Binder design against a BON domain-containing protein from Roseiarcus fermentans

Target sequence: MTDLGTQVANALHWNLAIPRHRVTAEEKQGLVVLQGVVELDQQKFCAEATARRVPGVVDVRNEIAVRDVNRLVGARREET

Starting binder: MSEEERRELEEIVAEIESFTRNARESVRELREMIRQGESLRVIAVMIRFMLESIEDFLEYVRKELRRILRRRAQ

In silico complex, binder last:
């Protein structure tokens, strides 16, 4: 049987809208903490929605950062 | 086209580009798992995740395009 943490990790890994190897999930007693760095706001929201719909997940804490360091517009700070 | 519309379209294109790159890499990994003899049940679950993500992504992009086009047409 696959534990909940592995189920969440698989759901994230095989979601084609979420960049490979950029998001990790730590699960404890139904609470999932998402961490990592993505380039697009939608990728952060998609990761949370994906984790929340895995059966057994009680809540998700989304600590994913969005950093657009590769956008043409800005060589400036990525604080926004 | 307005500056806001341009920015919105550029974001959609970036999302499609990222989705395409991720899909290619994921299919490559899936083929390797099949080659290594991974079970039918595991492969089917992985494919199911991928299909669900494709449907979600298509719906998202369609909604975003409709929103932009509806605004331009008033």
């Amino acid at each position: 049987m696959t534990d909940l943490g592995t189920q969440v990790a698989n759901a994230l890994h095989w979601n084609l809208a979420i960049p490979r190897h950029r998001v990790t999930a730590e699960e404890k007693q139904g609470l999932v903490v998402l961490q990592g760095v993505v380039e697009l706001d939608q990728q952060k929201f998609c990761a949370e929605a994906t984790a929340r719909r895995v059966p057994g997940v009680v809540d998700v804490r989304n600590e994913i950062a969005v950093r657009d360091v590769n956008r043409l517009v800005g060589a400036r700070r990525e604080e926004t | 086209m307005s500056e806001e519309e341009r920015r919105e379209l550029e974001e959609i294109v970036a999302e499609i580009e990222s989705f395409t790159r991720n899909a290619r890499e994921s299919v490559r990994e899936l083929r390797e798992m099949i080659r290594q003899g991974e079970s039918l049940r595991v492969i089917a679950v992985m494919i199911r995740f991928m299909l669900e993500s494709i449907e979600d992504f298509l719906e998202y992009v369609r909604k975003e395009l409709r929103r932009i086009l509806r605004r331009r047409a008033q």

Nothing here was measured: all structures and all effects on binding are a model's predictions.

Mutant 1. Would E25D with S53Y improve on the incumbent (the best binder so far, here the starting design)? Prediction: Probably not; it looks far worse. Binder Glu25, on helix 1, forms a salt bridge with target Arg20, while Ser53, on helix 2, touches target Asn15 and hydrogen-bonds to the Leu16 backbone. The mutant cannot be placed reliably, so its contacts are unknown. Aspartate may fall short of the arginine, and tyrosine may crowd the target's loop.

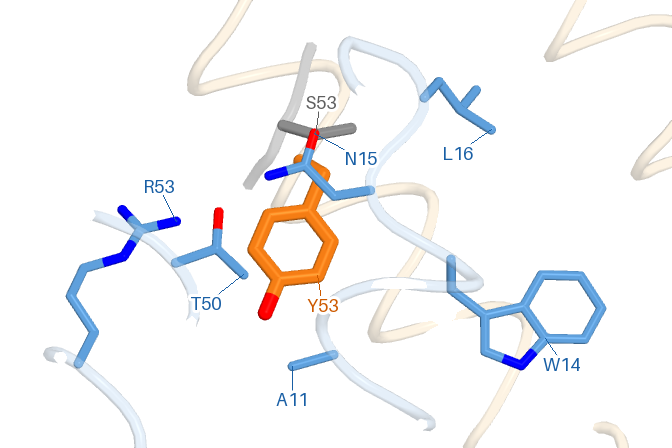
S53Y near target Asn15, Leu16 and Arg53, with the old side chain gray, the new one orange and target residues blue. In every panel, a dashed line is a polar contact in that particular model; only those that persist from model to model count as bonds in the text.

Mutant 2. Is it correct to say that N22E with F57E outperforms the incumbent? Prediction: Incorrect; it underperforms badly, with no dependable binding position. Binder Asn22 lies against target Leu16 and hydrogen-bonds to its backbone, and Phe57 grazes target Ala17. Glutamate lacks asparagine's hydrogen-bond donor, and both replacements bring charge toward a nonpolar patch, which may explain the loss.

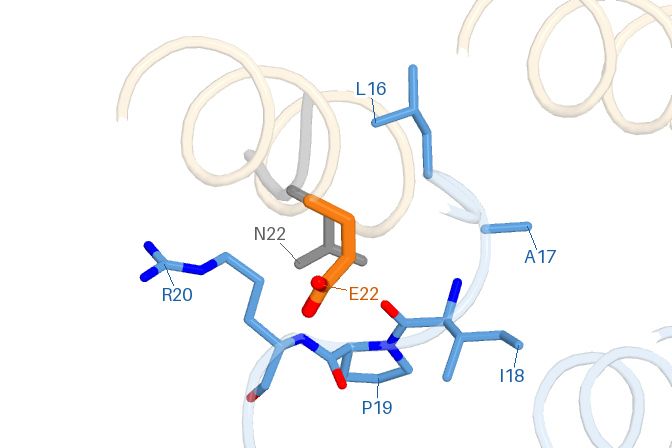
N22E, overlaid on the incumbent's pose, beside target Leu16 through Arg20.

Mutant 3. What is the binding consequence of E29D with Y60F? Prediction: Greatly reduced binding, and an uncertain placement. Binder Glu29 hydrogen-bonds to target His13, rests against Trp14 and forms a salt bridge with Arg20; binder Tyr60 touches target Gln42. Both replacements are conservative, but aspartate may be too short to serve all of Glu29's partners. The lost tyrosine hydroxyl could also matter.

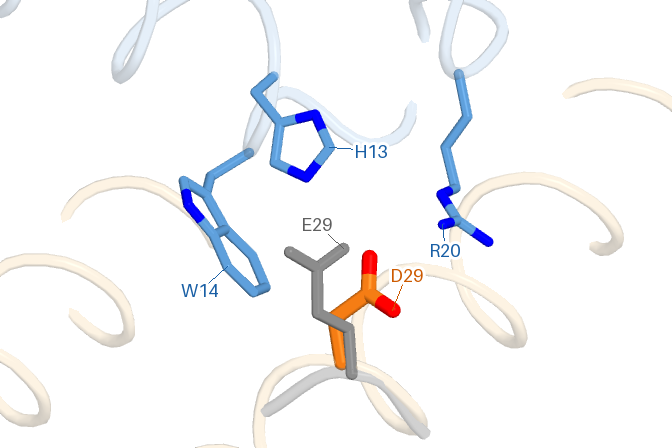
E29D, overlaid on the incumbent's pose, with target His13, Trp14 and Arg20.

Mutant 4. Would E25I with E29M make the binder better? Prediction: Probably not; it looks much worse. These binder glutamates sit a helical turn apart, and both pair with target Arg20. Nonpolar side chains cannot balance its charge, a plausible reason why the model finds no convincing complex.

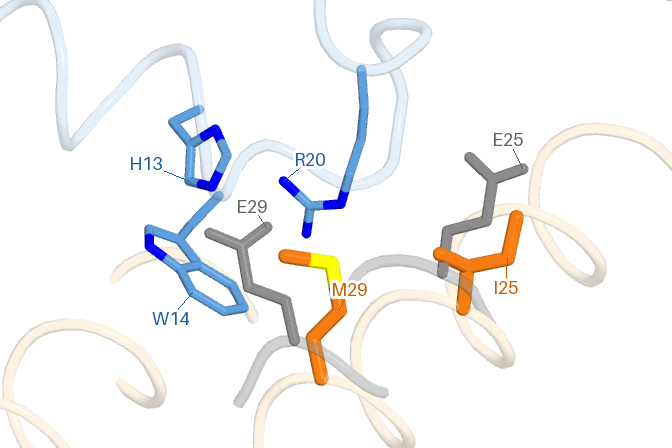
E25I and E29M with target His13, Trp14 and Arg20.

Mutant 5. Does S53L with I54F outperform the incumbent? Prediction: No; it falls far behind and has no reliable fit. Binder Ser53 hydrogen-bonds to the backbone of target Leu16, whose side chain meets binder Ile54. Leucine cannot make that bond, and enlarging both neighbours may leave too little room for the loop.

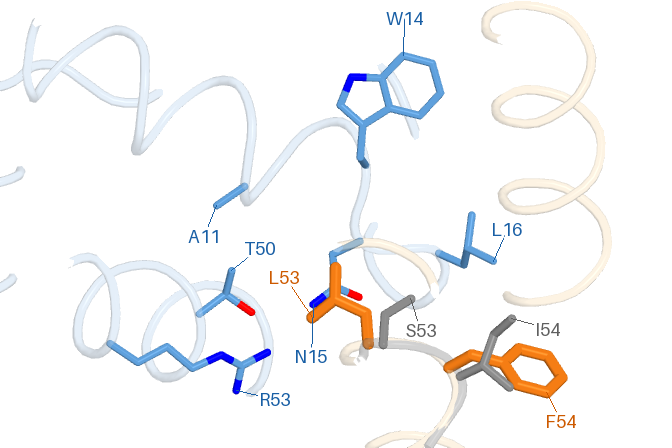
S53L and I54F, overlaid on the incumbent's pose, near target Trp14, Asn15 and Leu16.

Mutant 6. How do F49Y and S53F together affect binding? Prediction: Sharply reduced binding, with the position unresolved. Binder Phe49 lies across Asn10, Ala11 and Trp14 of a target helix, where an added hydroxyl might lack a partner. Phenylalanine at 53 again trades serine's hydrogen bond for bulk, suggesting that this site needs something small.

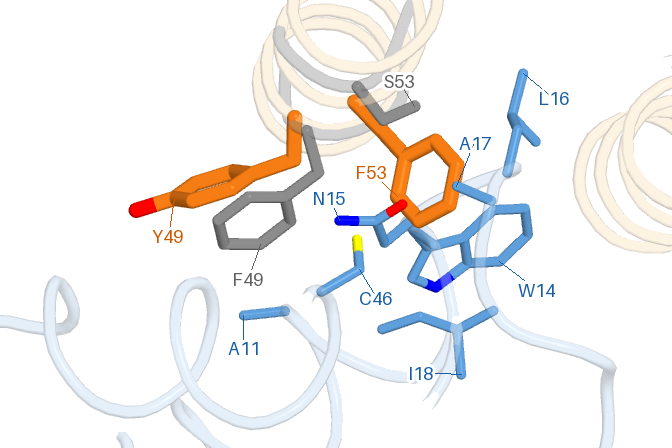
F49Y and S53F, overlaid on the incumbent's pose, near target Ala11, Trp14, Asn15 and Leu16.

Mutant 7. Would S26R with M50N improve the binder? Prediction: Probably not; it looks worse. Binder Ser26 touches target Trp14. Arg26 keeps that contact, reaches Leu16 and Arg20, and hydrogen-bonds to the backbones of His13 and Ile18. However, binder Asn50 retains only Leu16 where Met50 also met Trp14, and binder Glu25 stops lying against Arg20. Poorer nonpolar cover for the tryptophan, or crowding of positive charges, may outweigh the new bonds.

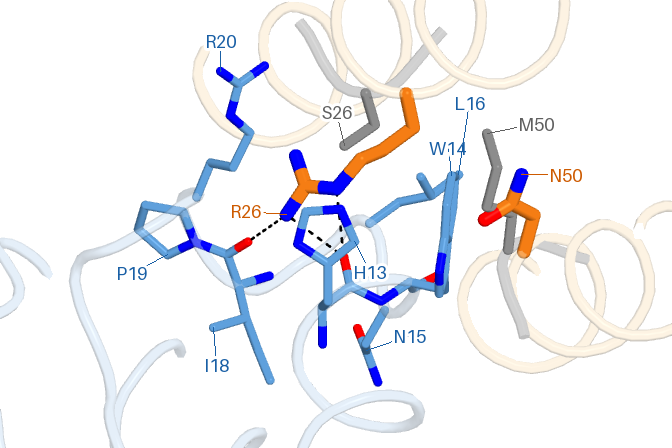
S26R and M50N with target His13, Trp14, Leu16, Ile18 and Arg20.

Mutant 8. Is it correct that E25W with Y60D outperforms the incumbent? Prediction: Incorrect; it underperforms by a wide margin, and its placement is doubtful. Tryptophan cannot reproduce the salt bridge from binder Glu25 to target Arg20, and aspartate removes the ring that binder Tyr60 sets against target Gln42. Either could be responsible.

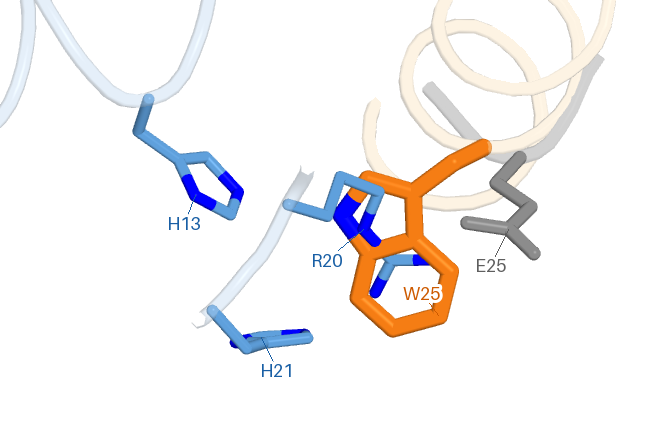
E25W, overlaid on the incumbent's pose, near target His13, Arg20 and His21.

Mutant 9. What do E11M and E29H do to binding? Prediction: Much weaker binding, with no trustworthy arrangement. Binder Glu11 has no lasting contact with the target, so suspicion falls mainly on position 29. Histidine can form hydrogen bonds but lacks the negative charge that Glu29 offers target Arg20.

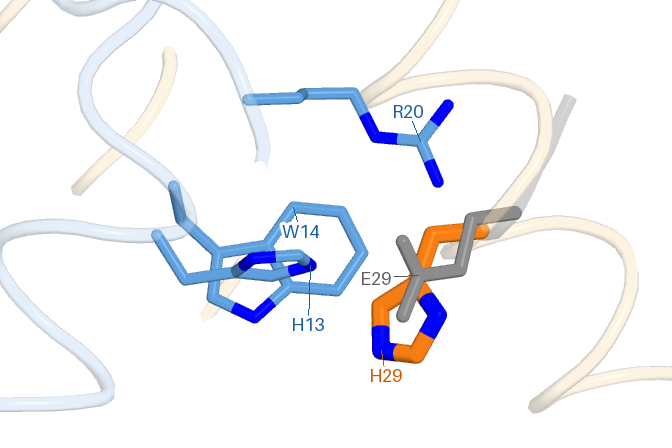
E29H, overlaid on the incumbent's pose, with target His13, Trp14 and Arg20.

Mutant 10. Would A23G with E25T make a better binder? Prediction: Probably not; it looks far worse. Binder Ala23 sits against target Leu16, which Gly23 only brushes. Binder Thr25 still touches target Arg20 but loses the salt bridge. Glycine and threonine also favor helices less than the residues they replace, so a looser helix 1 may add to the weakened contacts.

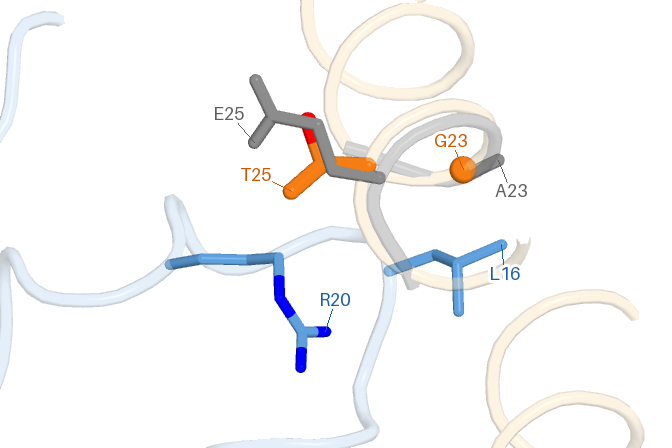
A23G and E25T with target Leu16 and Arg20.

Mutant 11. Does F19I with N22Y outperform the incumbent? Prediction: No; it does far worse, and the model cannot settle its position. Binder Phe19 covers target Leu16 and Ala17, while Asn22 bonds to the Leu16 backbone. Isoleucine offers less surface than phenylalanine, and tyrosine is probably too long to preserve asparagine's bond.

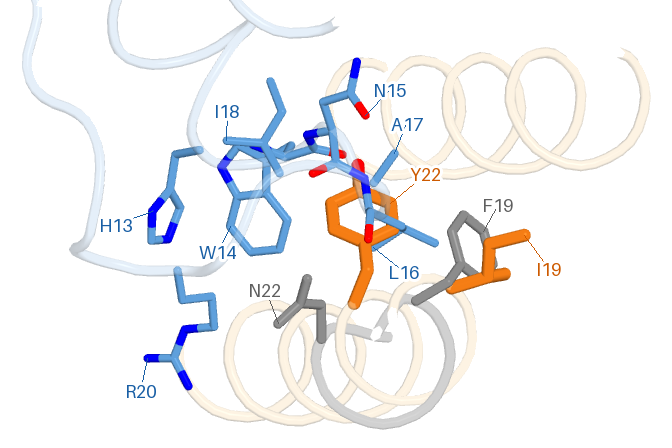
F19I and N22Y, overlaid on the incumbent's pose, near target Leu16, Ala17 and Ile18.

Mutant 12. What is the binding consequence of E15Q with S53E? Prediction: Severely reduced binding, without a credible complex. Binder Glu15 touches target Leu40 and Gln42, and glutamine largely preserves its shape. S53E is the likelier culprit, since it puts a longer, charged side chain where serine bonds to the backbone of target Leu16.

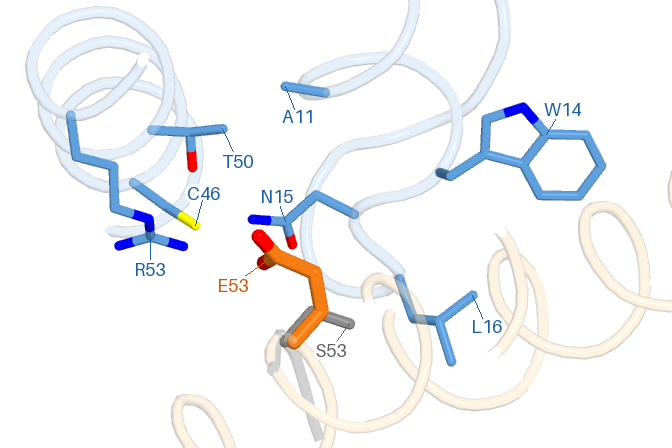
S53E, overlaid on the incumbent's pose, near target Asn15, Leu16 and Arg53.

Mutant 13. Would F19D with N22D help the binder? Prediction: Probably not; it looks much worse and cannot be positioned with confidence. Binder Asp19 would replace the aromatic cover over target Leu16 and Ala17 with a charge. Asp22 keeps asparagine's size but cannot donate a hydrogen bond to the target's backbone. Both seem ill suited to this loop.

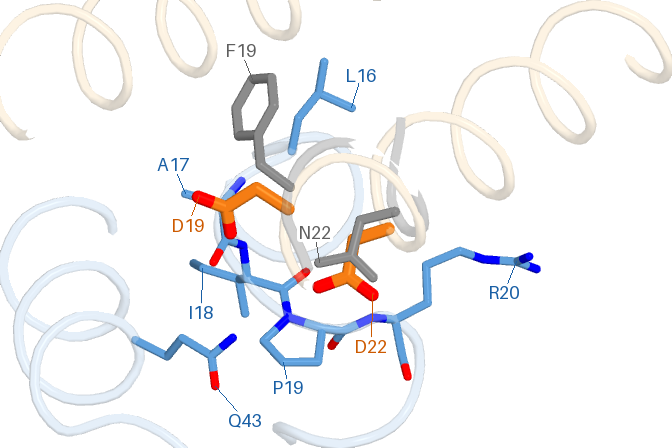
F19D and N22D, overlaid on the incumbent's pose, near target Leu16, Ala17 and Arg20.

Mutant 14. Is it correct to say that E29R with L30I outperforms the incumbent? Prediction: Incorrect; it underperforms heavily, leaving its contacts uncertain. Binder Glu29 and Leu30 both touch target Trp14. Arginine at 29 would turn attraction to target Arg20 into repulsion, and isoleucine's earlier branching may alter the fit against the tryptophan.

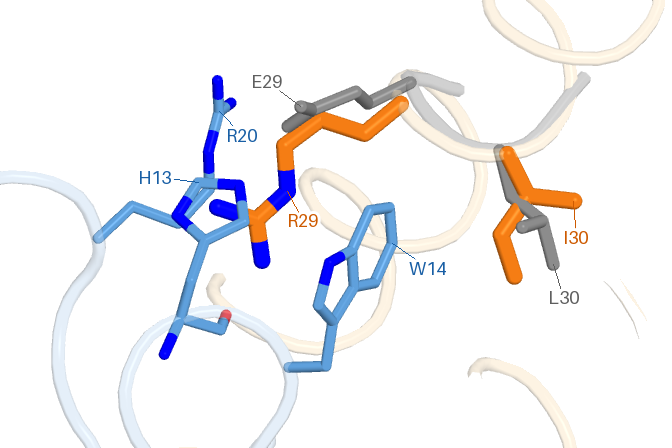
E29R and L30I, overlaid on the incumbent's pose, with target His13, Trp14 and Arg20.

Mutant 15. How does binding respond to A23T with E29R? Prediction: Greatly reduced binding, again with no secure placement. Threonine adds bulk and polarity where binder Ala23 meets target Leu16. The same charge reversal beside target Arg20 now fares badly with a different companion, which implicates E29R without isolating it.

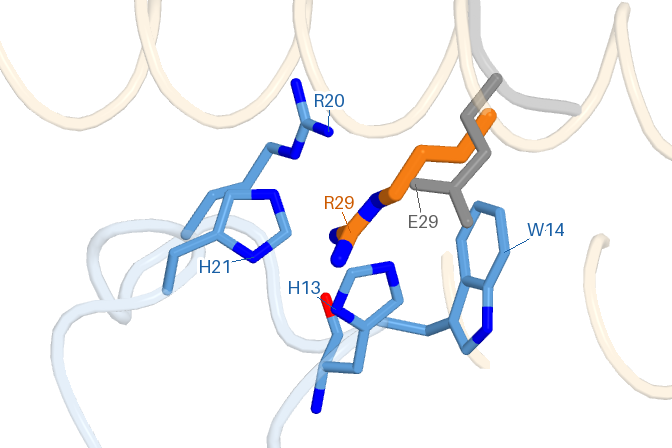
E29R, overlaid on the incumbent's pose, near target His13, Trp14, Arg20 and His21.

Mutant 16. Would E11Y with E59R make the binder better? Prediction: Probably, yes. Neither original glutamate holds a contact with the target. Binder Tyr11 now lies against target Leu40 and hydrogen-bonds to the backbones of Asp41 and Gln42, while Arg59 remains unengaged. Close contact with target Arg20 also shifts from binder Glu25 to Ser26. Tyrosine's ring and hydroxyl plausibly explain the gain, though an indirect contribution from Arg59 cannot be excluded. Both replacements carry forward in the new incumbent.

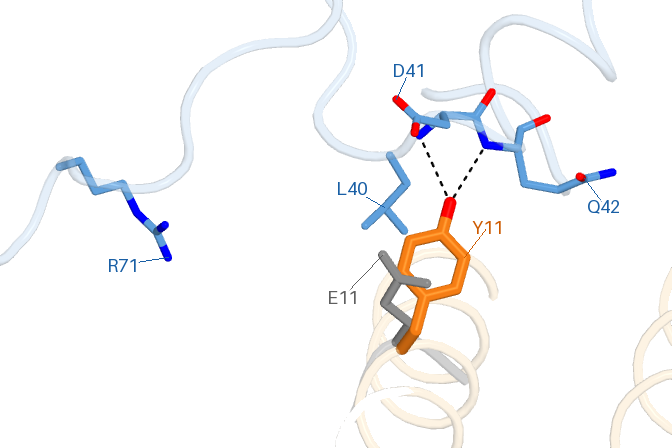
E11Y with target Leu40, Asp41, Gln42 and Arg71.

Mutant 17. Does Y11F with E29A outperform this incumbent? Prediction: No; it underperforms drastically and has no well-defined position. Phenylalanine removes the hydroxyl with which binder Tyr11 bonds to target Asp41 and Gln42. Alanine removes the polar links from binder Glu29 to target His13 and Arg20. Since every other mutant at 29 also fares badly, this says little about the hydroxyl alone.

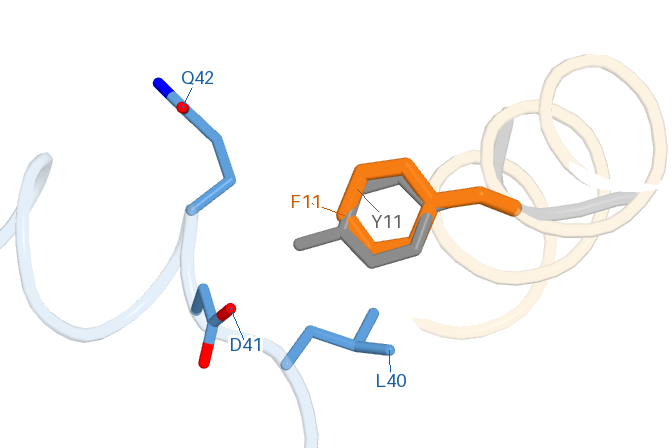
Y11F, overlaid on the incumbent's pose, with target Leu40, Asp41 and Gln42.

Mutant 18. What is the binding consequence of A14R with E15I? Prediction: Enhanced binding. Binder Ala14 only skims target Leu40, whereas Arg14 rests against it and forms a salt bridge with target Asp68. Binder Ile15 keeps Glu15's contact with target Gln42 but gives up Leu40. Binder Tyr11 gains a further hydrogen bond to target Asp41, and close contact with target Arg20 returns from Ser26 to Glu25. Adding positive charge and removing negative charge may both suit this acidic neighbourhood. The pair carries forward in the new incumbent.

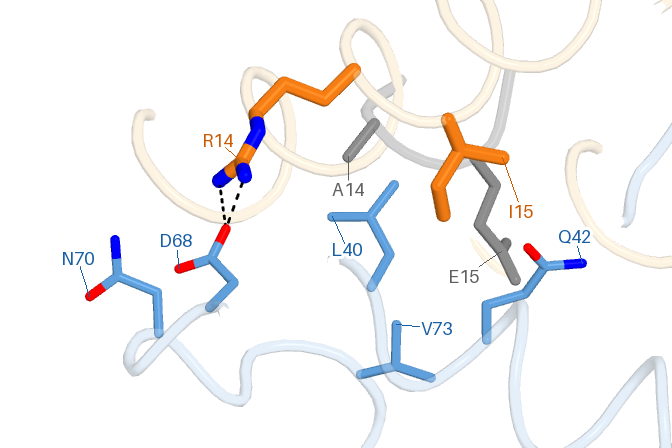
A14R and E15I with target Leu40, Gln42 and Asp68.

Mutant 19. Would M46K with D56A improve the binder? Prediction: Probably not; it looks unchanged. Binder Lys46 keeps methionine's contact with target Trp14 and adds a hydrogen bond to Asn10, while binder Ala56 loses Asp56's salt bridge with target Arg53. The effects may cancel, or both may be small. The incumbent stays.

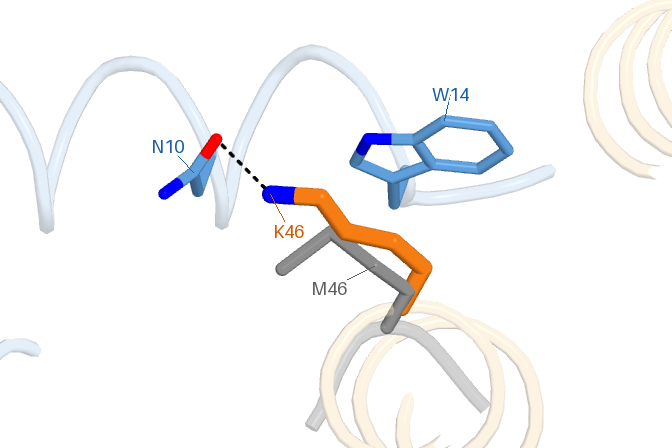
M46K with target Asn10 and Trp14.

The best design overall is mutant 18, which carries E11Y, A14R, E15I and E59R. It is predicted to bind far better than the starting design, with a confidently modelled interface.

Final binder: MSEEERRELEYIVRIIESFTRNARESVRELREMIRQGESLRVIAVMIRFMLESIEDFLRYVRKELRRILRRRAQ

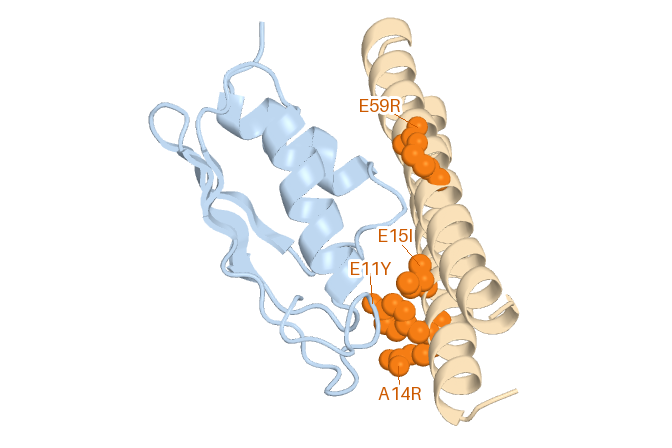
The final complex, with the target pale blue, the binder pale orange and side chains that differ from the start as orange spheres.

The predictions favor a binder that surrounds target Trp14 and Leu16 with mostly nonpolar side chains from both helices. Binder Leu30, Met33, Met46, Phe49 and Met50 meet the tryptophan, while Phe19, Ala23, Met50 and Ile54 meet the leucine. Compact polar residues, Asn22 and Ser53, secure the Leu16 backbone. Glu29 supplies the reach and negative charge to engage target His13 and Arg20, with Glu25 and Ser26 also beside that arginine.

The predicted gains come with extending helix 1's contacts around target Leu40. They favor tyrosine at binder position 11 for the ring contact and bonds to Asp41 and Gln42, arginine at 14 to reach Asp68, and isoleucine at 15 against Gln42. Binder Ser18 and Tyr60 round out this area at target Gln43 and Gln42. Positions 46 and 56 appear more forgiving, at least when changed together.

The predictions argue against larger side chains at 53, losing the amide at 22 or the ring at 19, stripping nonpolar cover from target Trp14 and Leu16, and replacing Glu25 or Glu29, even with aspartate. Because every mutant changes two residues, these preferences are inferences, strongest at 25, 29 and 53, where varied replacements all accompany large predicted losses.